The target is the bacterial septation protein SpoVG.

Target sequence: MSGIEITEIKIYPFDTSGVGGKTLAMAEITVNNALLIRGFRVIQTKSGGLFVGFPSVKGKDGKWRDQVAAIDNLAQTTIRDRIIEEYKNYGA

Starting nanobody, numbered sequentially along the chain: EVQLQASGGGLVQAGGSLRLSCAASRSSGIIIDEGWYRQAPGKQRELVASIDYDGSTIYPDSVKGRFAISRDNAENTVYLQMNSLKPEDTAVYYCNTDLSDGRDFWGQGTQVTVSS

Predicted complex (target, then binder):
């Protein structure tokens, strides 16, 4: 779990709430100054909370499949919290 | 796809209680919101309770303090505890699940009838 470091986060506003969507932004992260991962989504719940969707693709059967997954719970929480923090700072 | 089966409705006297259950088939995506809606004859479907992935809940004022939504992730089941029922709570109750990819799914509904 301590083997990853998020060294950069970029937020790209993409607010779909005006057309009934739940996505507020897209995000990218750079890990260990070495690996760029694109395709994160910042999603708003009905209560106004924030969720981070990991990069995924839609298959021919209509199902979305994650292309990047955090196997460790701490890694998942770290990635989510850092993206959410950056999103909130972007809007500030 | 997600199949939702709502159950637990019935006839109950005013002041009584019911617990609704919504069992989900195996999920094919990431769930962000689960909830209950109701629709009385001639009325629009309205939100009754919602719980998000983080456990945050919403209730409209008409049921706040009387209804409680809860979730059992091990059984893929969402519950609605309805207390202090009133005749105006009479409706068909539908459970709903929203996925992170924008898809939403609905159960068939279960009738709740509250007699005065």
């Amino acid at each position: 779990m301590s083997g990853i470091e998020i060294t950069e986060i970029k937020i790209y506003p993409f607010d779909t709430s005006g057309v009934g969507g739940k996505t507020l932004a897209m995000a990218e992260i750079t890990v260990n100054n070495a690996l760029l991962i694109r395709g994160f989504r910042v999603i708003q719940t009905k209560s106004g909370g924030l969720f981070v969707g990991f990069p995924s693709v839609k298959g021919k059967d209509g199902k979305w499949r994650d292309q990047v997954a955090a196997i460790d719970n701490l890694a998942q929480t770290t990635i989510r919290d850092r993206i959410i923090e950056e999103y909130k700072n972007y809007g500030a | 796809e997600v199949q939702l089966q709502a159950s637990g409705g019935g006839l109950v006297q005013a002041g009584g209680s019911l617990r609704l259950s919504c069992a989900a088939s195996r999920s094919s995506g990431i769930i962000i919101d689960e909830g209950w809606y109701r629709q009385a004859p001639g009325k629009q479907r309205e939100l009754v309770a919602s719980i998000d992935y983080d456990g945050s809940t919403i209730y409209p004022d008409s049921v706040k303090g009387r209804f409680a939504i809860s979730r059992d992730n091990a059984e893929n089941t969402v519950y609605l505890q309805m207390n202090s029922l009133k005749p105006e709570d009479t409706a068909v109750y539908y459970c709903n699940t929203d996925l992170s990819d924008g898809r939403d799914f609905w159960g068939q509904g279960t009738q709740v009838t509250v007699s005065s």

Nothing here is measured in a lab: the structures and the effect of every change are a model's predictions.

The first step swaps I to V at position 32, in the binder's CDR1. The model cannot place the starting design reliably, so I32 has no identifiable partner. Predicted binding is reduced, and I32 stays. The variant's placement is also uncertain, leaving no contacts to explain the loss.

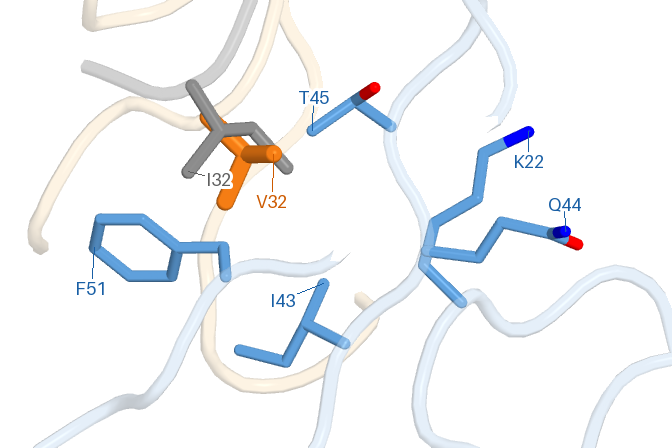
I to V at position 32 near target K22, I43 and F51, with the old side chain gray, the new one orange and target residues blue. Only one of the repeated predictions is pictured each time, with dashes for its possible hydrogen bonds; the text counts only contacts that most of the models share.

Next comes Y to N at position 53 in CDR2, where the old residue's contacts are likewise unknown. The variant scores below the start and is dropped. Its position on the target remains unresolved, so any need for an aromatic ring here is only a guess.

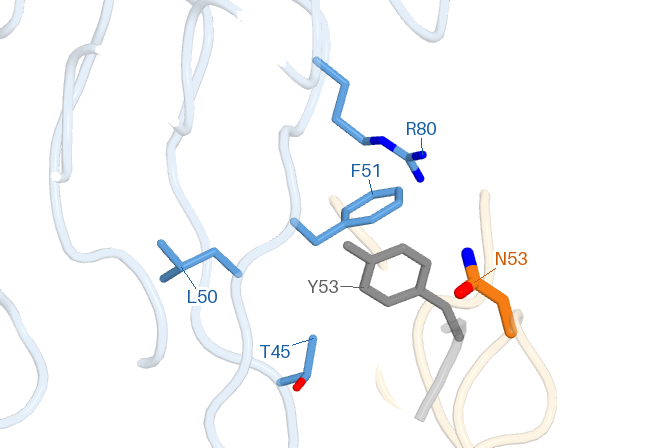
Y to N at position 53, near target T45, L50 and F51.

In CDR3, the swap is G to D at position 102, again with no known contact beforehand. Computed binding goes up, making this the running best. The model now settles on a pose, with D102 forming a salt bridge to target K22. Pairing opposite charges probably helps locate the loop.

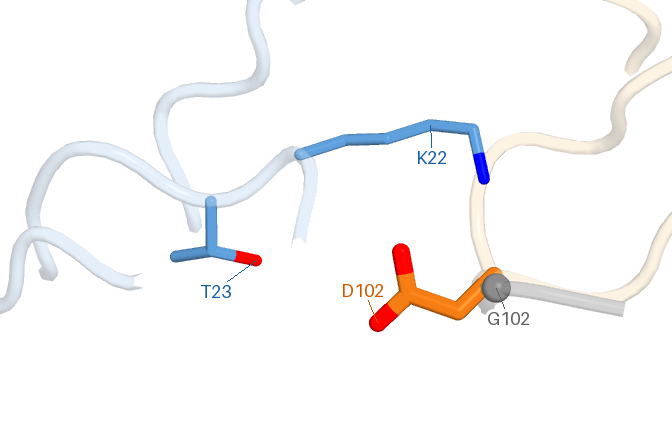
G to D at position 102, beside target K22 and T23.

The next step swaps S to D at position 28, a CDR1 serine with no consistent target contact. The result is a predicted gain, and the swap is kept. D28 lies against target K63 and forms a salt bridge with it, plausibly giving CDR1 an extra hold.

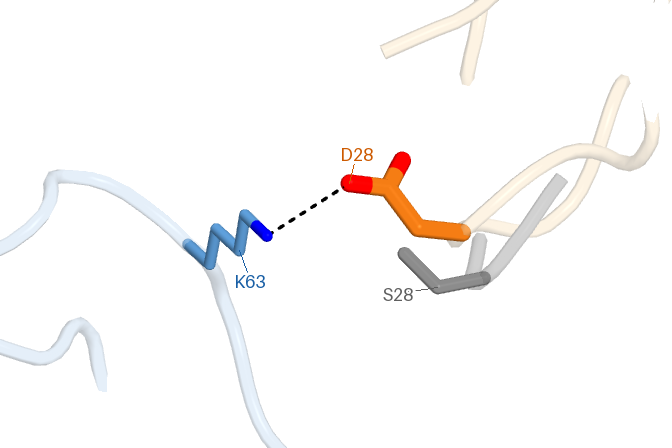
S to D at position 28, beside target K63.

Three swaps come together: G to R at position 29, S to R at position 56 and S to V at position 100. G29 has no regular partner, and binder S56 only grazes target S47. S100 rests on target F51 and makes a backbone hydrogen bond to target R41. This design is more likely to bind, by the model, and becomes the running best.

R29 now lies against target W64 and forms a salt bridge with target D66, while R56 brushes target S47 and G49. V100 keeps the serine's contacts with a more hydrophobic side chain, and binder R103 also reaches W64. The new charge pair and nonpolar contact may both help, but the step cannot separate them.

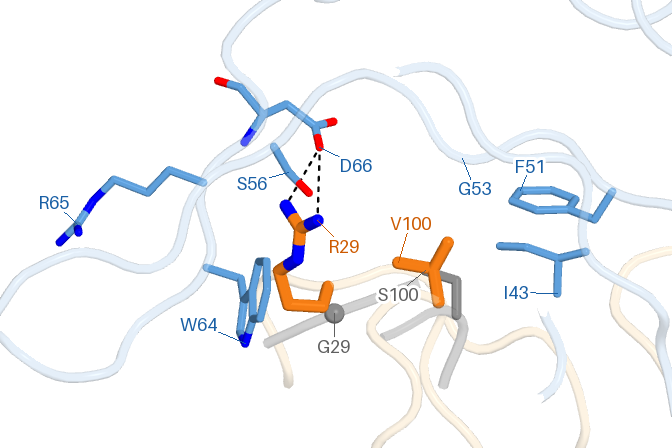
S to V at position 100 and G to R at position 29, with target F51, W64 and D66.

The following step combines I to V at position 30, Y to F at position 53, D to Y at position 98 and D to F at position 101. Binder I30 and Y53 both touch target F51. D98 contacts target K22 and pairs with K46, while D101 pairs with target R41 and touches W64. Computed binding goes down sharply, and all four swaps are discarded. No dependable pose remains. Trading two salt-bridging acids for aromatic rings is a plausible cause, though neither swap is isolated.

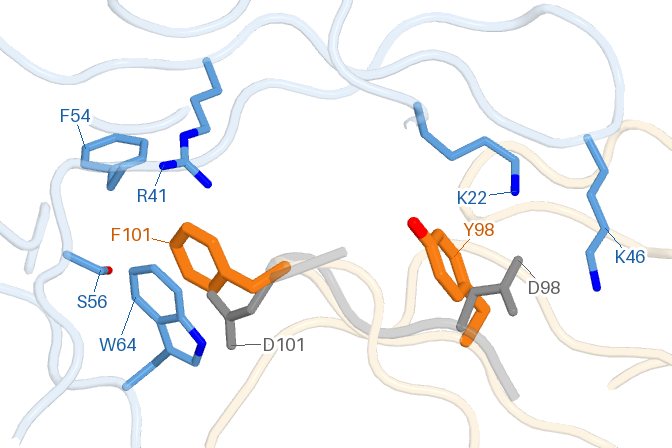
D to F at position 101 and D to Y at position 98, with target K22, R41, K46 and W64.

Back in CDR2, the step is I to K at position 58, where the isoleucine just brushes target K46. Predicted binding is essentially unchanged, so the running best keeps I58. The lysine settles against target S47, and binder D98 gains a salt bridge to target K22, but these contacts apparently bring no net benefit.

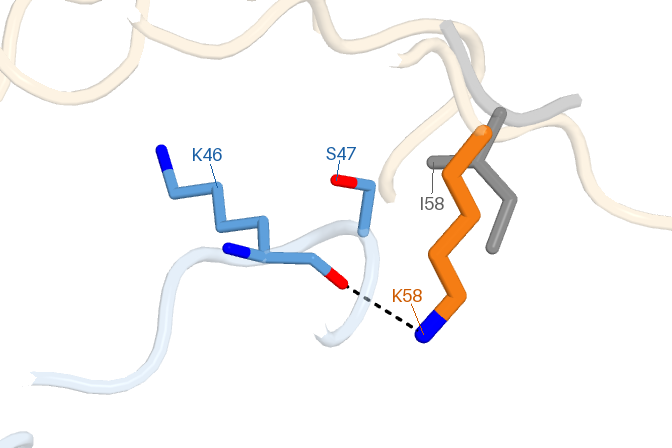
I to K at position 58, near target K46 and S47.

Then comes D to E at position 52. This CDR2 aspartate sits against target T45 and hydrogen-bonds to both T45 and S47. The variant scores far below the running best and is set aside. The model can no longer place it with confidence. Glutamate keeps the charge but adds a methylene group, which probably pushes the carboxylate out of a snug hydrogen-bonding site.

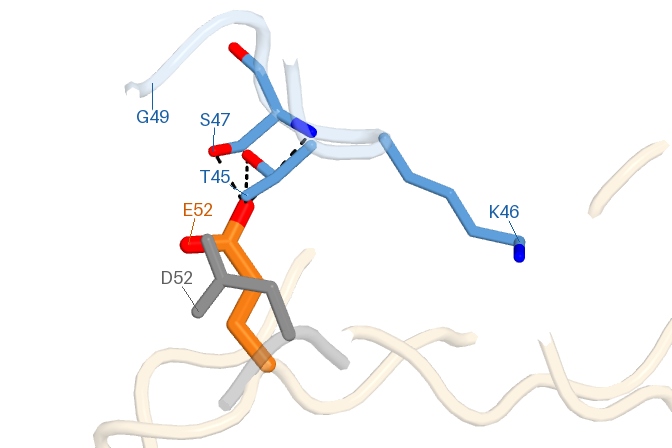
D to E at position 52, with target T45, K46 and S47.

The next swap, R to E at position 29, reverses the charge of the residue that lies on target W64 and pairs with D66. It brings a large predicted loss, so R29 stays. E29 holds no lasting contact, most likely because the negatively charged D66 repels it.

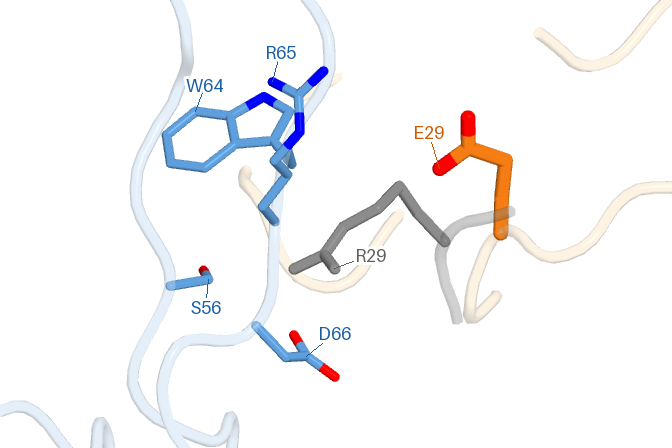
R to E at position 29, near target W64 and D66.

Another step makes I to V at position 32, D to P at position 33, S to D at position 50 and R to L at position 56. Binder I32 touches target K22 and F51. D33 lies against target T45 and K46 and hydrogen-bonds to the K46 backbone. S50 also touches K46, and R56 skims target S47 and G49. Predicted binding is greatly reduced, and the set is dropped. The pose becomes unreliable. Proline cannot supply the aspartate's side-chain hydrogen bonding and may distort CDR1, but the other swaps could share the blame.

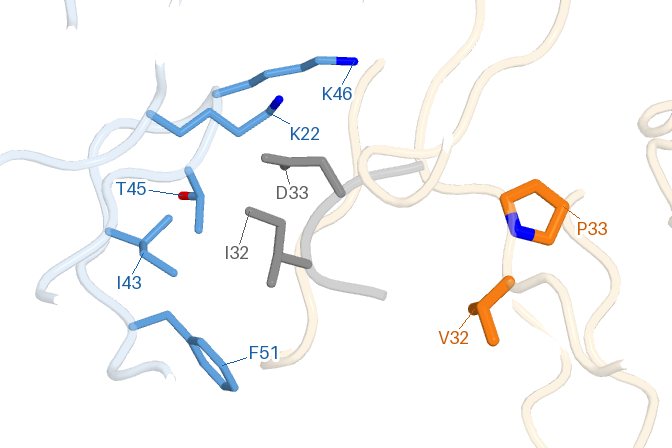
I to V at position 32 and D to P at position 33, laid onto the earlier design's pose, with target K22, T45, K46 and F51.

The step after that is D to W at position 102, where the aspartate now forms its salt bridge with target R41. The design is less likely to bind, by the model, and D102 is retained. W102 rests against target R41 and W64. Binder D98 gains a salt bridge to target K22, while I32 loses touch with that lysine. Here a large ring seems a poor substitute for a negative charge.

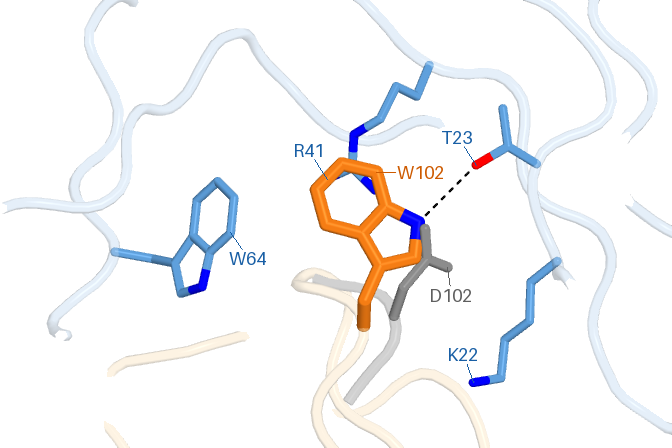
D to W at position 102, with target K22, R41 and W64.

Nearby, the swap is V to D at position 100, whose valine touches target F51 and makes the backbone hydrogen bond to R41. Computed binding goes down, and the valine stays. D100 preserves both contacts, and binder D101 gains a hydrogen bond to target W64, but I32 loses target K22 and R103 loses W64. Holding a charge against the nonpolar F51 ring is probably costly.

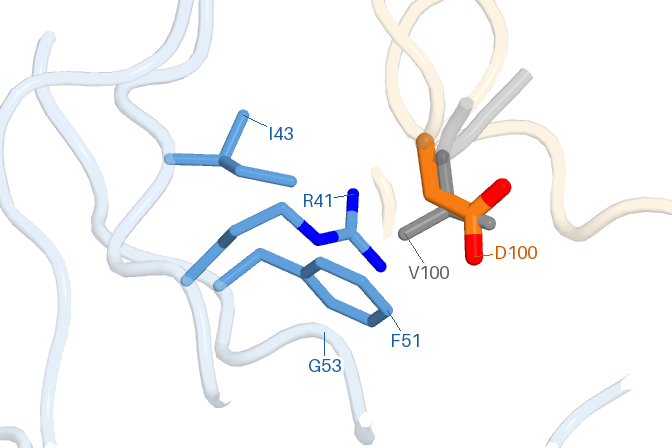
V to D at position 100, with target R41, I43 and F51.

Four CDR2 swaps follow: S to T at position 50, Y to F at position 53, D to G at position 54 and I to K at position 58. Beforehand, S50 touches target K46, Y53 touches target F51, D54 has no stable partner and I58 grazes K46. The combination scores above the running best and replaces it.

T50 stays on K46, G54 remains free of steady contacts, and K58 meets target S47. Binder F53 spreads across target T45, L50 and F51. R56 gains a backbone hydrogen bond to S47 as D52 loses its own bond to that serine. The broader fit of F53 may help, but the credit belongs to the group. The only swap tested alone, at position 58, made no clear difference.

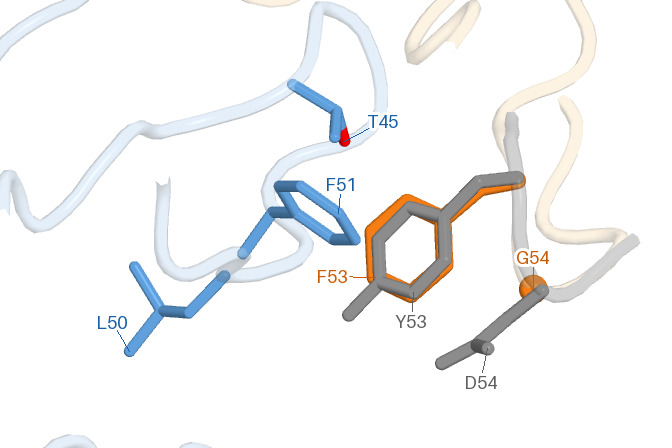
Y to F at position 53 and D to G at position 54, with target T45, L50 and F51.

The next step is D to N at position 101, where the aspartate currently just leans on target W64. The predicted loss is large, and the swap is rejected. N101 keeps W64 and adds a hydrogen bond to target S56. Binder R29 gains a bond to the W64 backbone and D52 touches target S47, while R103 leaves W64. These shifts do not explain so large a drop, though the lost negative charge near target R41 may matter.

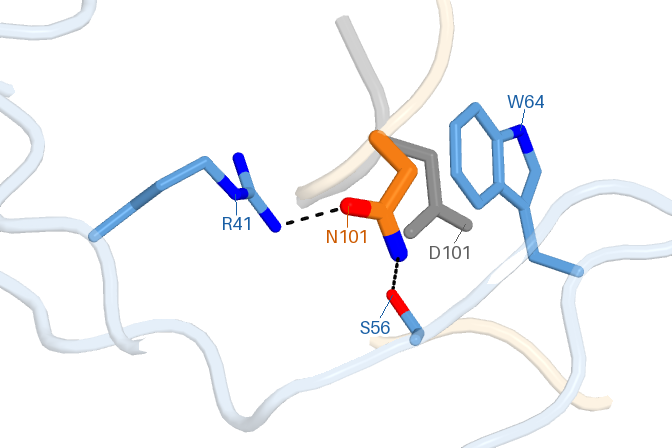
D to N at position 101, with target R41, S56 and W64.

In CDR1, the swap is I to P at position 30, a residue lying against target F51. Predicted binding is improved, and this becomes the running best. P30 touches the same ring, so the contacts offer no explanation. Proline may stiffen the loop in a suitable shape while still presenting a nonpolar surface.

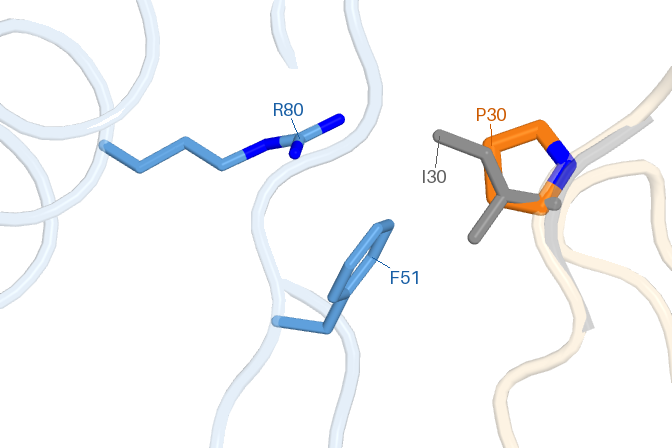
I to P at position 30, near target F51 and R80.

A further step combines D to S at position 52, D to P at position 102 and R to N at position 103. D52 touches and hydrogen-bonds to target T45, D102 now pairs with both target K22 and R41, and R103 lies on target W64. The variant scores far below the running best and is not kept. Its placement is uncertain, plausibly because CDR2 and CDR3 lose anchors at once.

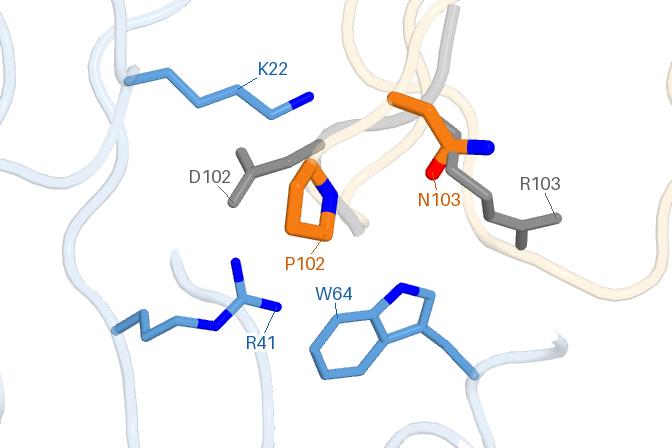
D to P at position 102 and R to N at position 103, with target K22, R41 and W64.

Next are R to G at position 29, P to I at position 30, K to Y at position 58 and V to G at position 100. R29 holds target W64 and D66, and K58 touches target S47. P30 and V100 both meet target F51, with V100 also bonding to R41 through the backbone. Computed binding falls steeply, and the running best stands. No trustworthy pose emerges. The glycines remove contacting side chains and, along with the loss of proline, probably loosen the loops, though the individual effects are unknown.

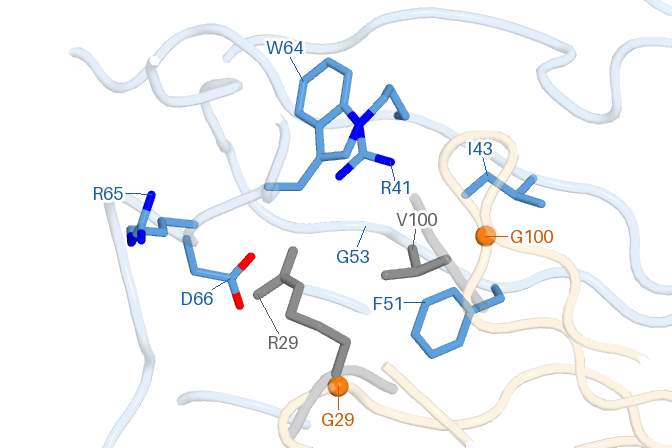
R to G at position 29 and V to G at position 100, with target R41, F51, W64 and D66.

Another set is T to S at position 50, T to G at position 57, D to S at position 98 and D to N at position 101. T50 touches target K46, T57 brushes target S47, D98 forms a salt bridge with K46, and D101 rests on target W64. The outcome is a predicted loss, so none is carried forward.

Binder S50 and G57 keep the old contacts, S98 makes only a hydrogen bond to K46, and N101 keeps W64 while bonding to target S56. V100 gains target I43, and D104 pairs with target K22. However, binder Y37 loses its hydrogen bond to K46, K58 leaves S47 and R103 leaves W64. Removing two acids from a loop facing basic residues is a likely contributor.

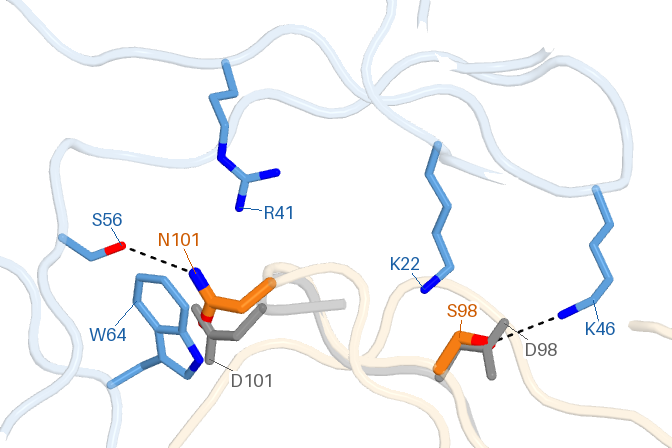
D to N at position 101 and D to S at position 98, with target R41, K46, S56 and W64.

The best design overall is the one produced by I to P at position 30. It carries D28, R29, P30, T50, F53, G54, R56, K58, V100 and D102 as changes from the start. By the model it is far more likely to bind than the starting design, and its interface is confidently placed.

Final sequence: EVQLQASGGGLVQAGGSLRLSCAASRSDRPIIDEGWYRQAPGKQRELVATIDFGGRTKYPDSVKGRFAISRDNAENTVYLQMNSLKPEDTAVYYCNTDLVDDRDFWGQGTQVTVSS

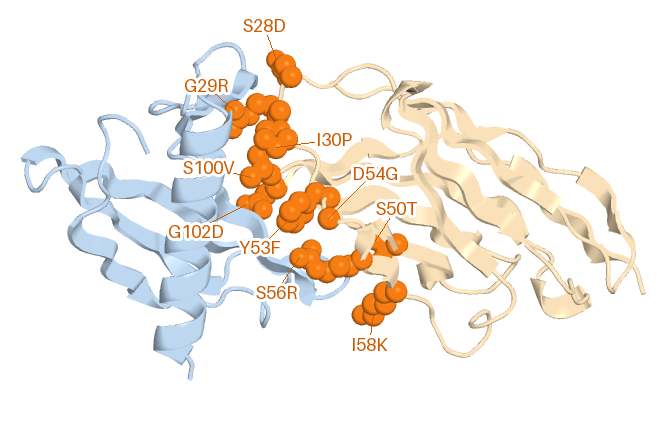
The final complex, with the target pale blue, the binder pale orange and side chains that differ from the start as orange spheres.

The predictions favor a binder that meets SpoVG's basic residues with an acidic CDR3. Binder D102 pairs with target K22 and R41, D98 pairs with target K46, and D101, beside target W64, does better than its neutral amide. Backbone hydrogen bonds from binder L99 to K22 and V100 to R41 support this loop, while D33, Y37, T50 and N96 further surround K46. At target D66 the preferred charge reverses: binder position 29 favors arginine, which also joins R103 against W64. An acid at position 28 is favored too, although its salt bridge to target K63 is not among the final contacts.

Around target F51, the model prefers nonpolar side chains, supplied by binder P30, I32, F53 and V100. Target T45 is best met by a short aspartate at binder position 52, with R56 and K58 reaching target S47 alongside. The changes to avoid, by these predictions, are lengthening D52, putting an acid at position 29 or 100, shrinking I32, replacing the ring at position 53 with asparagine, and giving up the charges at positions 101 and 102, even when the replacement makes new contacts.